Target, the bacterial protein archease: MAGGFELLDHTADVGIRAWGGDAREAFAQAALGLAELMGVRASGPGEVRRIRLEGEDPADLLVGFLNELLYLHETELAGFVRVEVEEVSDRALEAEVELAPLRGPGGGVAVKAATYHQVAVERRPDGAVEVRVYVDV

Starting minibinder, 71 residues: PPSRREERLRRVFRRYFEMFLELKQKLERAAADSGSSPEERRAARRDYRRIVRRLLRFARRHPDLAAALLQ

Structure prediction before any mutation:
Amino acid sequence: MAGGFELLDHTADVGIRAWGGDAREAFAQAALGLAELMGVRASGPGEVRRIRLEGEDPADLLVGFLNELLYLHETELAGFVRVEVEEVSDRALEAEVELAPLRGPGGGVAVKAATYHQVAVERRPDGAVEVRVYVDV
Amino acid sequence: PPSRREERLRRVFRRYFEMFLELKQKLERAAADSGSSPEERRAARRDYRRIVRRLLRFARRHPDLAAALLQ
Repeated sequence: MAGGFELLDHTADVGIRAWGGDAREAFAQAALGLAELMGVRASGPGEVRRIRLEGEDPADLLVGFLNELLYLHETELAGFVRVEVEEVSDRALEAEVELAPLRGPGGGVAVKAATYHQVAVERRPDGAVEVRVYVDV
Repeated sequence: PPSRREERLRRVFRRYFEMFLELKQKLERAAADSGSSPEERRAARRDYRRIVRRLLRFARRHPDLAAALLQ
């Protein structure tokens, strides 16, 4: 439908392209793309966690958001059931993520970090938002 | 003996610290190399600042562990 993501792995770079009707949807889709890339999407019910971040610009917020999700996954052995981004301003992000314990080994990519390499947050001519972020593996 | 959770946290911290060392070196090399683009240098500076922030947040969330590992 309007929102979605695409995994990028056709070159030496690994990453995510995501889109939606606004930045909130595009950021949520990027988070789901990261979970898919790592093979750590999960089924509920889980525990809802709130995330509040500050940053210098929307690209900084995107990279920070994905790295916070990575931190939660790594330190809590968590899979992601659902992601809802409630607010993305120029300098702040608020989101809720539903976390559930991983039931088995992930089969996906071992991601070390979301990076600033060619990071982009863009408004398309039709008003939709598209984001692009590459990861370090 | 450390718990499974403590071992996991130690592993995460070591990886963050390794990334910090790599990104610091990358930033230093980019500063010395006239062939790097402005976009690449900006991204390198932002990646370096990001890993520093990740380490600081980790230390704030796990102060006893971080102190022990930085000795």

The target's site had a helical side, where acidic D60, E68, E74 and E76 lay among N67, Y71 and T75. Beside it were the strand residues K112, A113, A114 and D136, and a loop carrying T115 and Y116. The binder laid its first helix near target E74 and T75, and ran its arginine-rich second helix from target Y116 across to Y71. All structures and binding outcomes here came from computational prediction, and none was measured.

In round 1, with R8->A, the predicted association with the target deteriorated sharply. In the binder's first helix, R8 had hydrogen-bonded to the backbone of target T75 and rested against T75 and L77. Alanine kept only a contact with T75, and the pose shifted. Binder L9, R11 and V12 found new partners, but binder Y16 lost its hydrogen bond to target E74 and binder M19 left target K112. The long side chain may have helped hold this particular design in position.

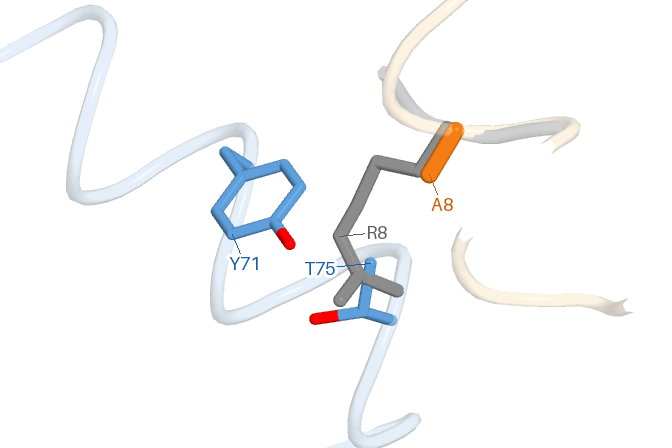
R8->A near target Y71 and T75, with the old binder laid onto the new pose, the old side chain gray, the new one orange and target residues blue. In every panel, a dashed line is a polar contact in that particular model; the text goes by what most predictions agree on, which may be fewer bonds.

Round 2 tried L9->T/D47->F, and my guess from the prediction was that it greatly weakened binding. Binder L9 had touched target T75, while D47, in the second helix, had lain against target T115 and Y116 and hydrogen-bonded to the Y116 backbone. The variant could not be placed reliably. Phenylalanine cannot make that side-chain bond and threonine offers less nonpolar surface than leucine, so either mutation could have contributed.

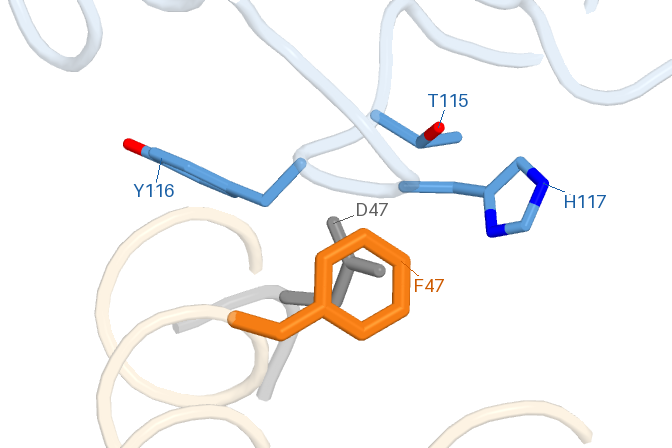
D47->F near target T115, Y116 and H117, with the variant laid onto the earlier design's pose.

In round 3, the affinity of R46->K/H62->F was estimated to be higher than that of the starting design. At second-helix position 46, lysine stayed against target Y116 and moved the salt bridge from target D57 to E56. In the binder's loop, F62 exchanged histidine's hydrogen bond to target Y71 for packing against T75. Binder Y16 also settled against target Y71 and E74, although binder R53 lost its bridge to target D60, and binder R8 and V12 came off T75. Better aromatic packing may have helped, but neither mutation was tried alone. Both were carried into the working design.

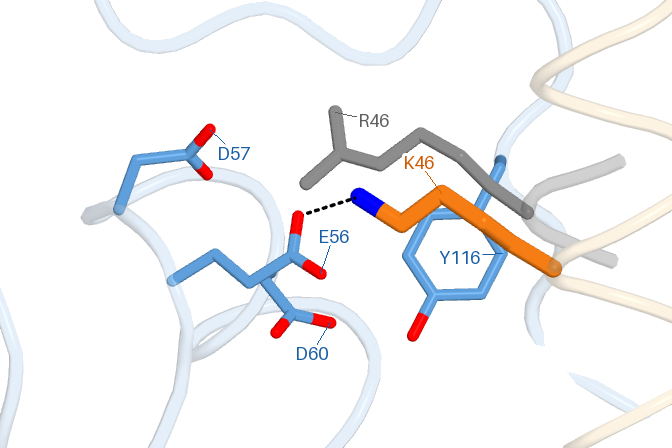
R46->K with target E56, D57, D60 and Y116.

With M19->Y in round 4, the binder was predicted to hold the target more avidly. Methionine at this first-helix position had touched only target K112. Tyrosine kept that contact, extended over A113 and D136, and hydrogen-bonded to D136. A broad ring with a polar tip probably suited a strand surface that offered both packing and a carboxylate. Y19 joined the working design.

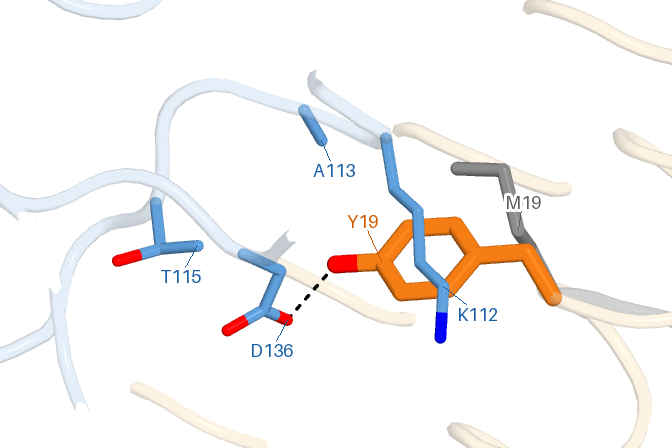
M19->Y with target K112, A113, T115 and D136.

Round 5's variant, D47->N, had a computed affinity similar to the working design's. Asparagine preserved the packing against target T115 and Y116 and the bond to the Y116 backbone, while binder R42 gained a salt bridge to target E56. The negative charge therefore seemed dispensable when size and hydrogen bonding were conserved. The mutation was not kept.

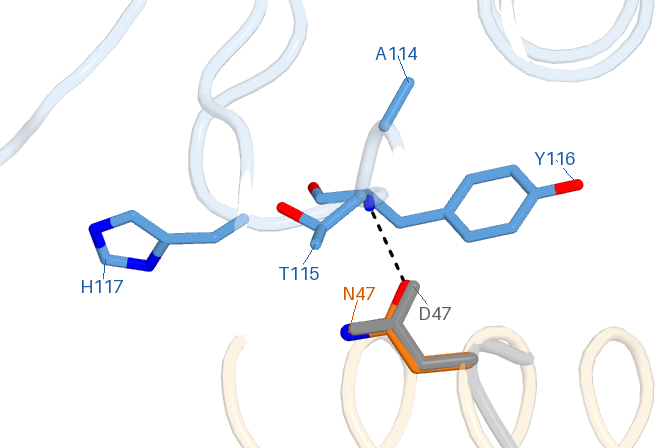
D47->N with target A114, T115, Y116 and H117.

What R8->Y/F58->Q did to modelled binding in round 6 was weaken it severely. Binder R8 had been bonded to the backbone of target E74 and had touched L77, and F58 in the second helix had covered target T75. No dependable pose emerged for the variant. Replacing a ring with a polar amide could have removed useful packing, but this round alone could not separate the two mutations.

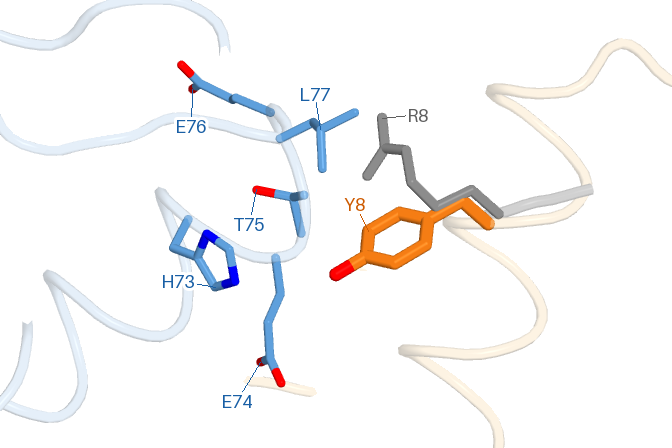
R8->Y near target H73, E74, T75, E76 and L77, with the variant laid onto the earlier design's pose.

With F17->L in round 7, the predicted association seemed to hold. Neither side chain at this first-helix position made a lasting contact with the target, which probably explained the tolerance. Binder R15 lost its salt bridge to target E74 at no evident cost. The working design kept F17.

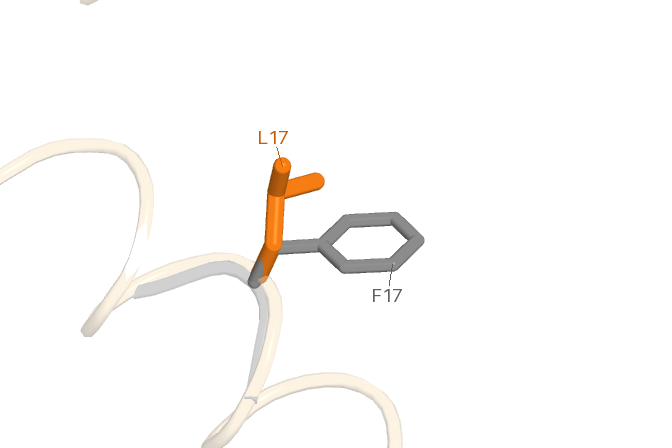
F17->L, with no target residue close enough to be drawn.

For round 8, L9->F/Y16->I, my reading of the prediction was that binding weakened. In the first helix, F9 added target L77 to the existing T75 contact. I16, however, only grazed target E74, where tyrosine had hydrogen-bonded to it and packed against both it and Y71. Binder R8 and R15 also lost their polar links to target E74, and binder R54 its bond to target N67. Losing the tyrosine looked the likelier cause, though it was not isolated.

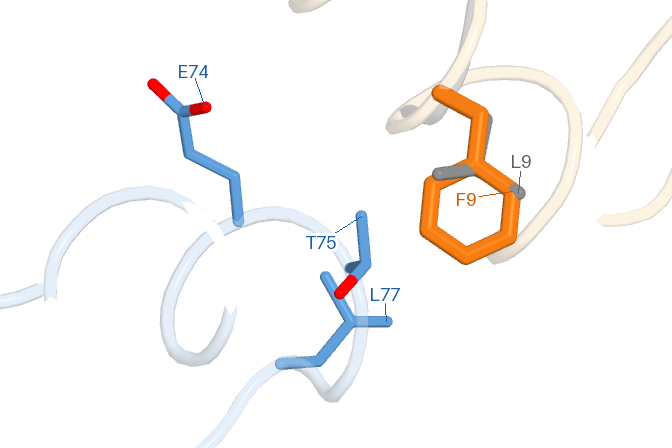
L9->F with target E74, T75 and L77.

In round 9, the K26->R variant's affinity was estimated to be close to that of the working design. Lysine in the first helix had no steady partner, whereas arginine formed a salt bridge with target D136. A peripheral ion pair may barely repay the cost of shedding water, and the mutation was left out.

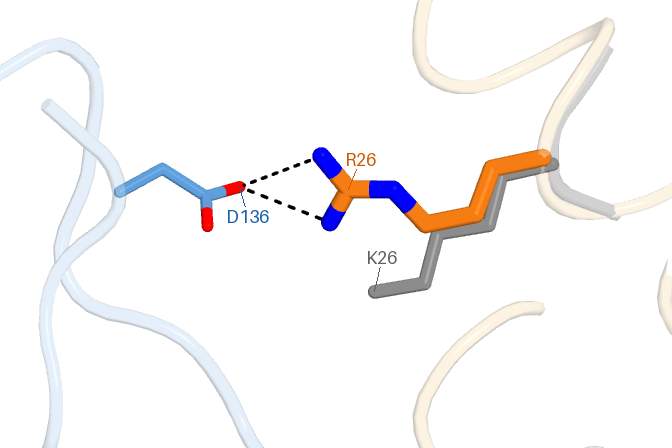
K26->R with target D136.

With R61->E in round 10, the binder was expected to bind much as before. Late in the second helix, R61 had hydrogen-bonded to target T75 and paired with E76. Glutamate instead lay against target Y71 and hydrogen-bonded to it. One set of contacts apparently compensated for the other despite the reversed charge. R61 stayed.

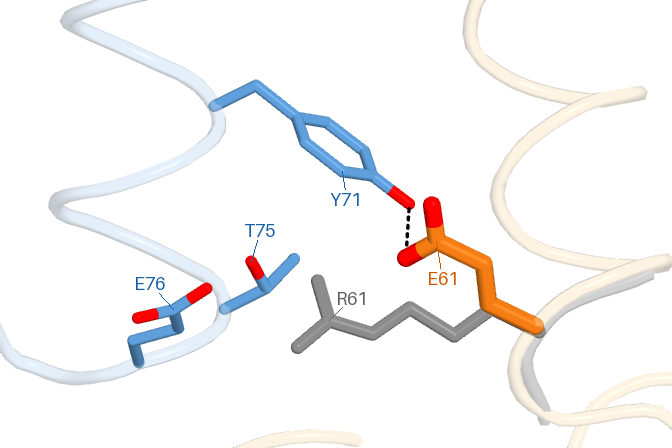
R61->E with target Y71, T75 and E76.

Round 11 applied R8->A to the working design, and computed affinity remained similar. Alanine gave up the bond to the backbone of target E74 but still touched L77. This contrasted with round 1, perhaps because the mutations adopted since then held the pose without help from the arginine. The alanine was not carried forward.

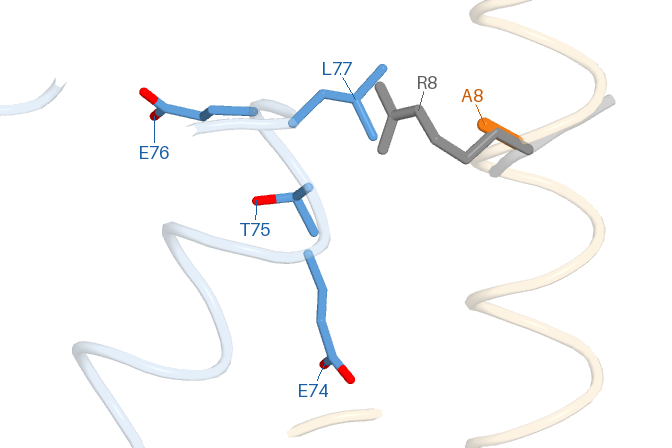
R8->A with target E74, T75, E76 and L77.

The predicted effect of R54->D in round 12 was to weaken binding. From the second helix, R54 had spanned both sides of the site, hydrogen-bonding to target N67 and the K112 backbone while lying against Y71. Aspartate scarcely reached N67. Binder R15 picked up contacts with target K112, but binder Y16 lost its packing against target E74. A short acidic group probably lacked both the reach and the hydrogen-bond donors needed here.

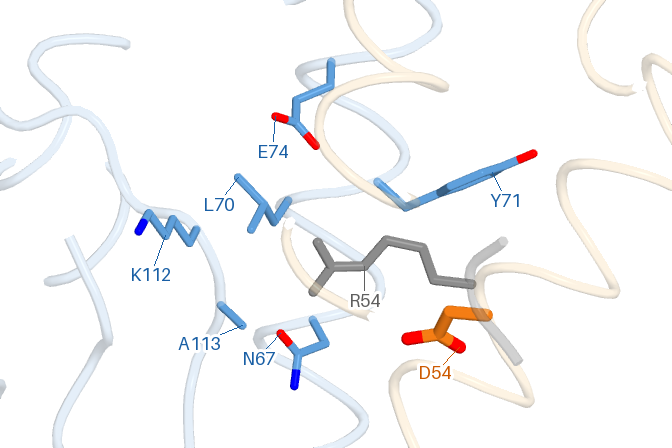
R54->D with target N67, L70, Y71, E74, K112 and A113.

With Y19->D in round 13, the modelled association deteriorated greatly. Aspartate still touched target K112 but lost A113 and D136, including the hydrogen bond. New bonds from binder R54 to target E74 and the N67 backbone did not compensate. Together with round 4, this suggested that the position rewarded reach and a hydrogen-bond donor, and that a negative charge near target D136 was unwelcome.

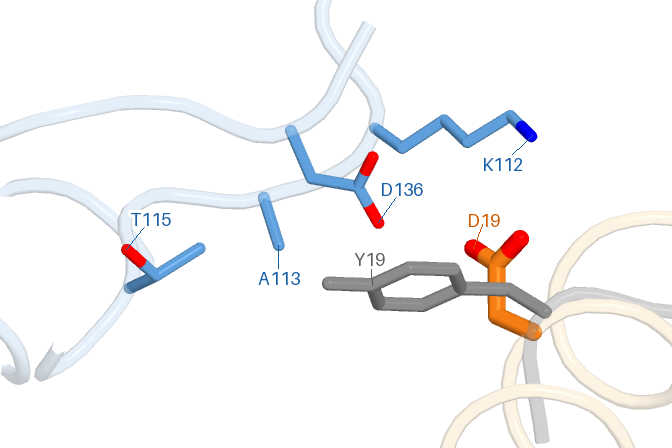
Y19->D with target K112, A113, T115 and D136.

Round 14 combined R61->E/L70->N, and my guess from the prediction was that binding was essentially unchanged. Binder E61 again traded target T75 and E76 for Y71, and binder R8 gained a bond to the backbone of target T75. Position 70, in the binder's third helix, had no stable target contact as either residue. Neither mutation was kept.

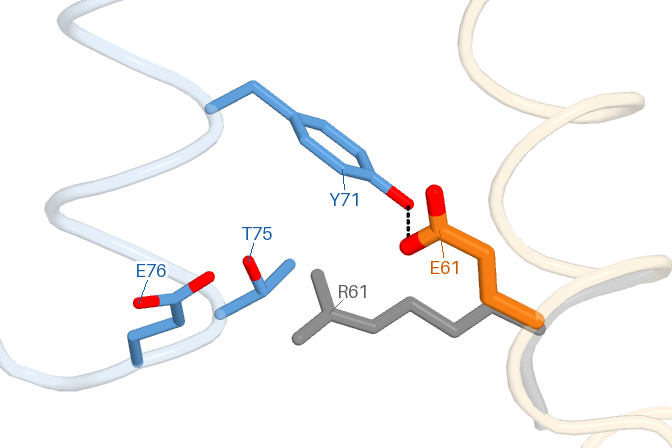
R61->E beside target Y71, T75 and E76.

In round 15, the affinity of D47->N/R61->E was estimated to be near that of the working design. Binder N47 preserved the contacts with target T115 and Y116, and binder E61 turned to target Y71, just as each had alone. The two neutral mutations brought no gain together and were set aside.

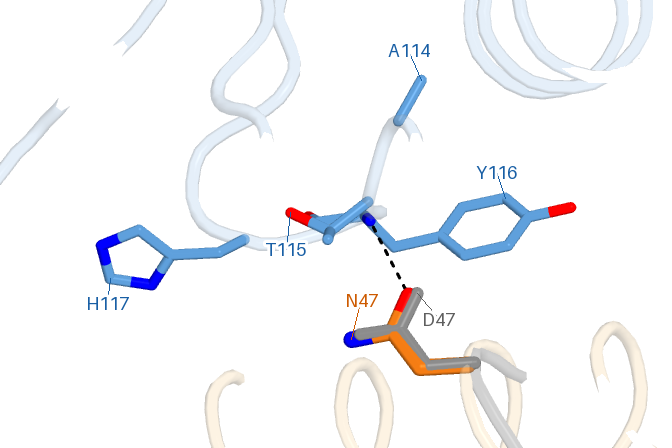
D47->N beside target A114, T115, Y116 and H117.

With R8->Y in round 16, the binder was predicted to bind about as well as before. Tyrosine retained the bond to the backbone of target E74 and the L77 contact, and also packed against E74, while binder V12 and R15 lost their contacts with that glutamate. It was not adopted, but its tolerance pointed to F58->Q, alone or in combination, as the likely trouble in round 6.

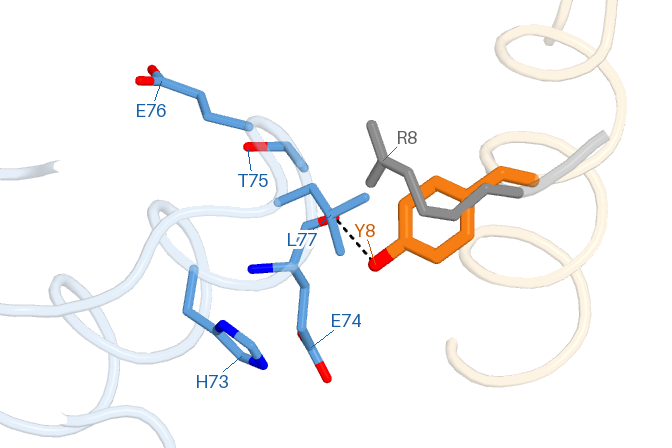
R8->Y with target H73, E74, T75, E76 and L77.

The best design overall carried M19->Y/R46->K/H62->F and was predicted to bind far better than the start.

Final sequence: PPSRREERLRRVFRRYFEYFLELKQKLERAAADSGSSPEERRAARKDYRRIVRRLLRFARRFPDLAAALLQ

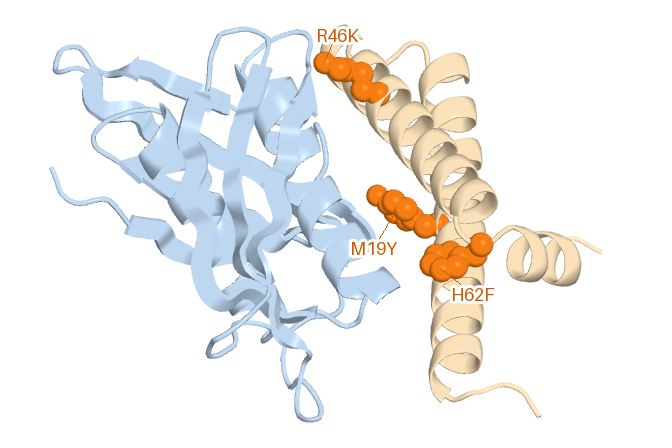
The whole final complex, with the target pale blue, the binder pale orange and the side chains that differ from the start shown as orange spheres.

The predictions favored a binder that engaged both the helical and strand sides of this site. The clearest preferences were for tyrosine at binder position 19, covering target K112 and A113 and bonding to D136, and arginine at 54, linking target N67, Y71 and K112. Evidence from paired mutations was less direct, but supported tyrosine at binder 16 against target Y71 and E74, phenylalanines at 58 and 62 around target T75, and lysine at 46 between target E56 and Y116. At binder 47, either aspartate or asparagine served to bond to the backbone of target Y116.

Binder positions 17, 26, 61 and 70 tolerated the mutations tried, as did 8 in the improved design, and an extra salt bridge did not by itself improve predicted binding. The predictions argued against short acidic side chains at binder 19 and 54 and, more tentatively, against a bulky nonpolar group at 47 or removing the rings at 16 and 58.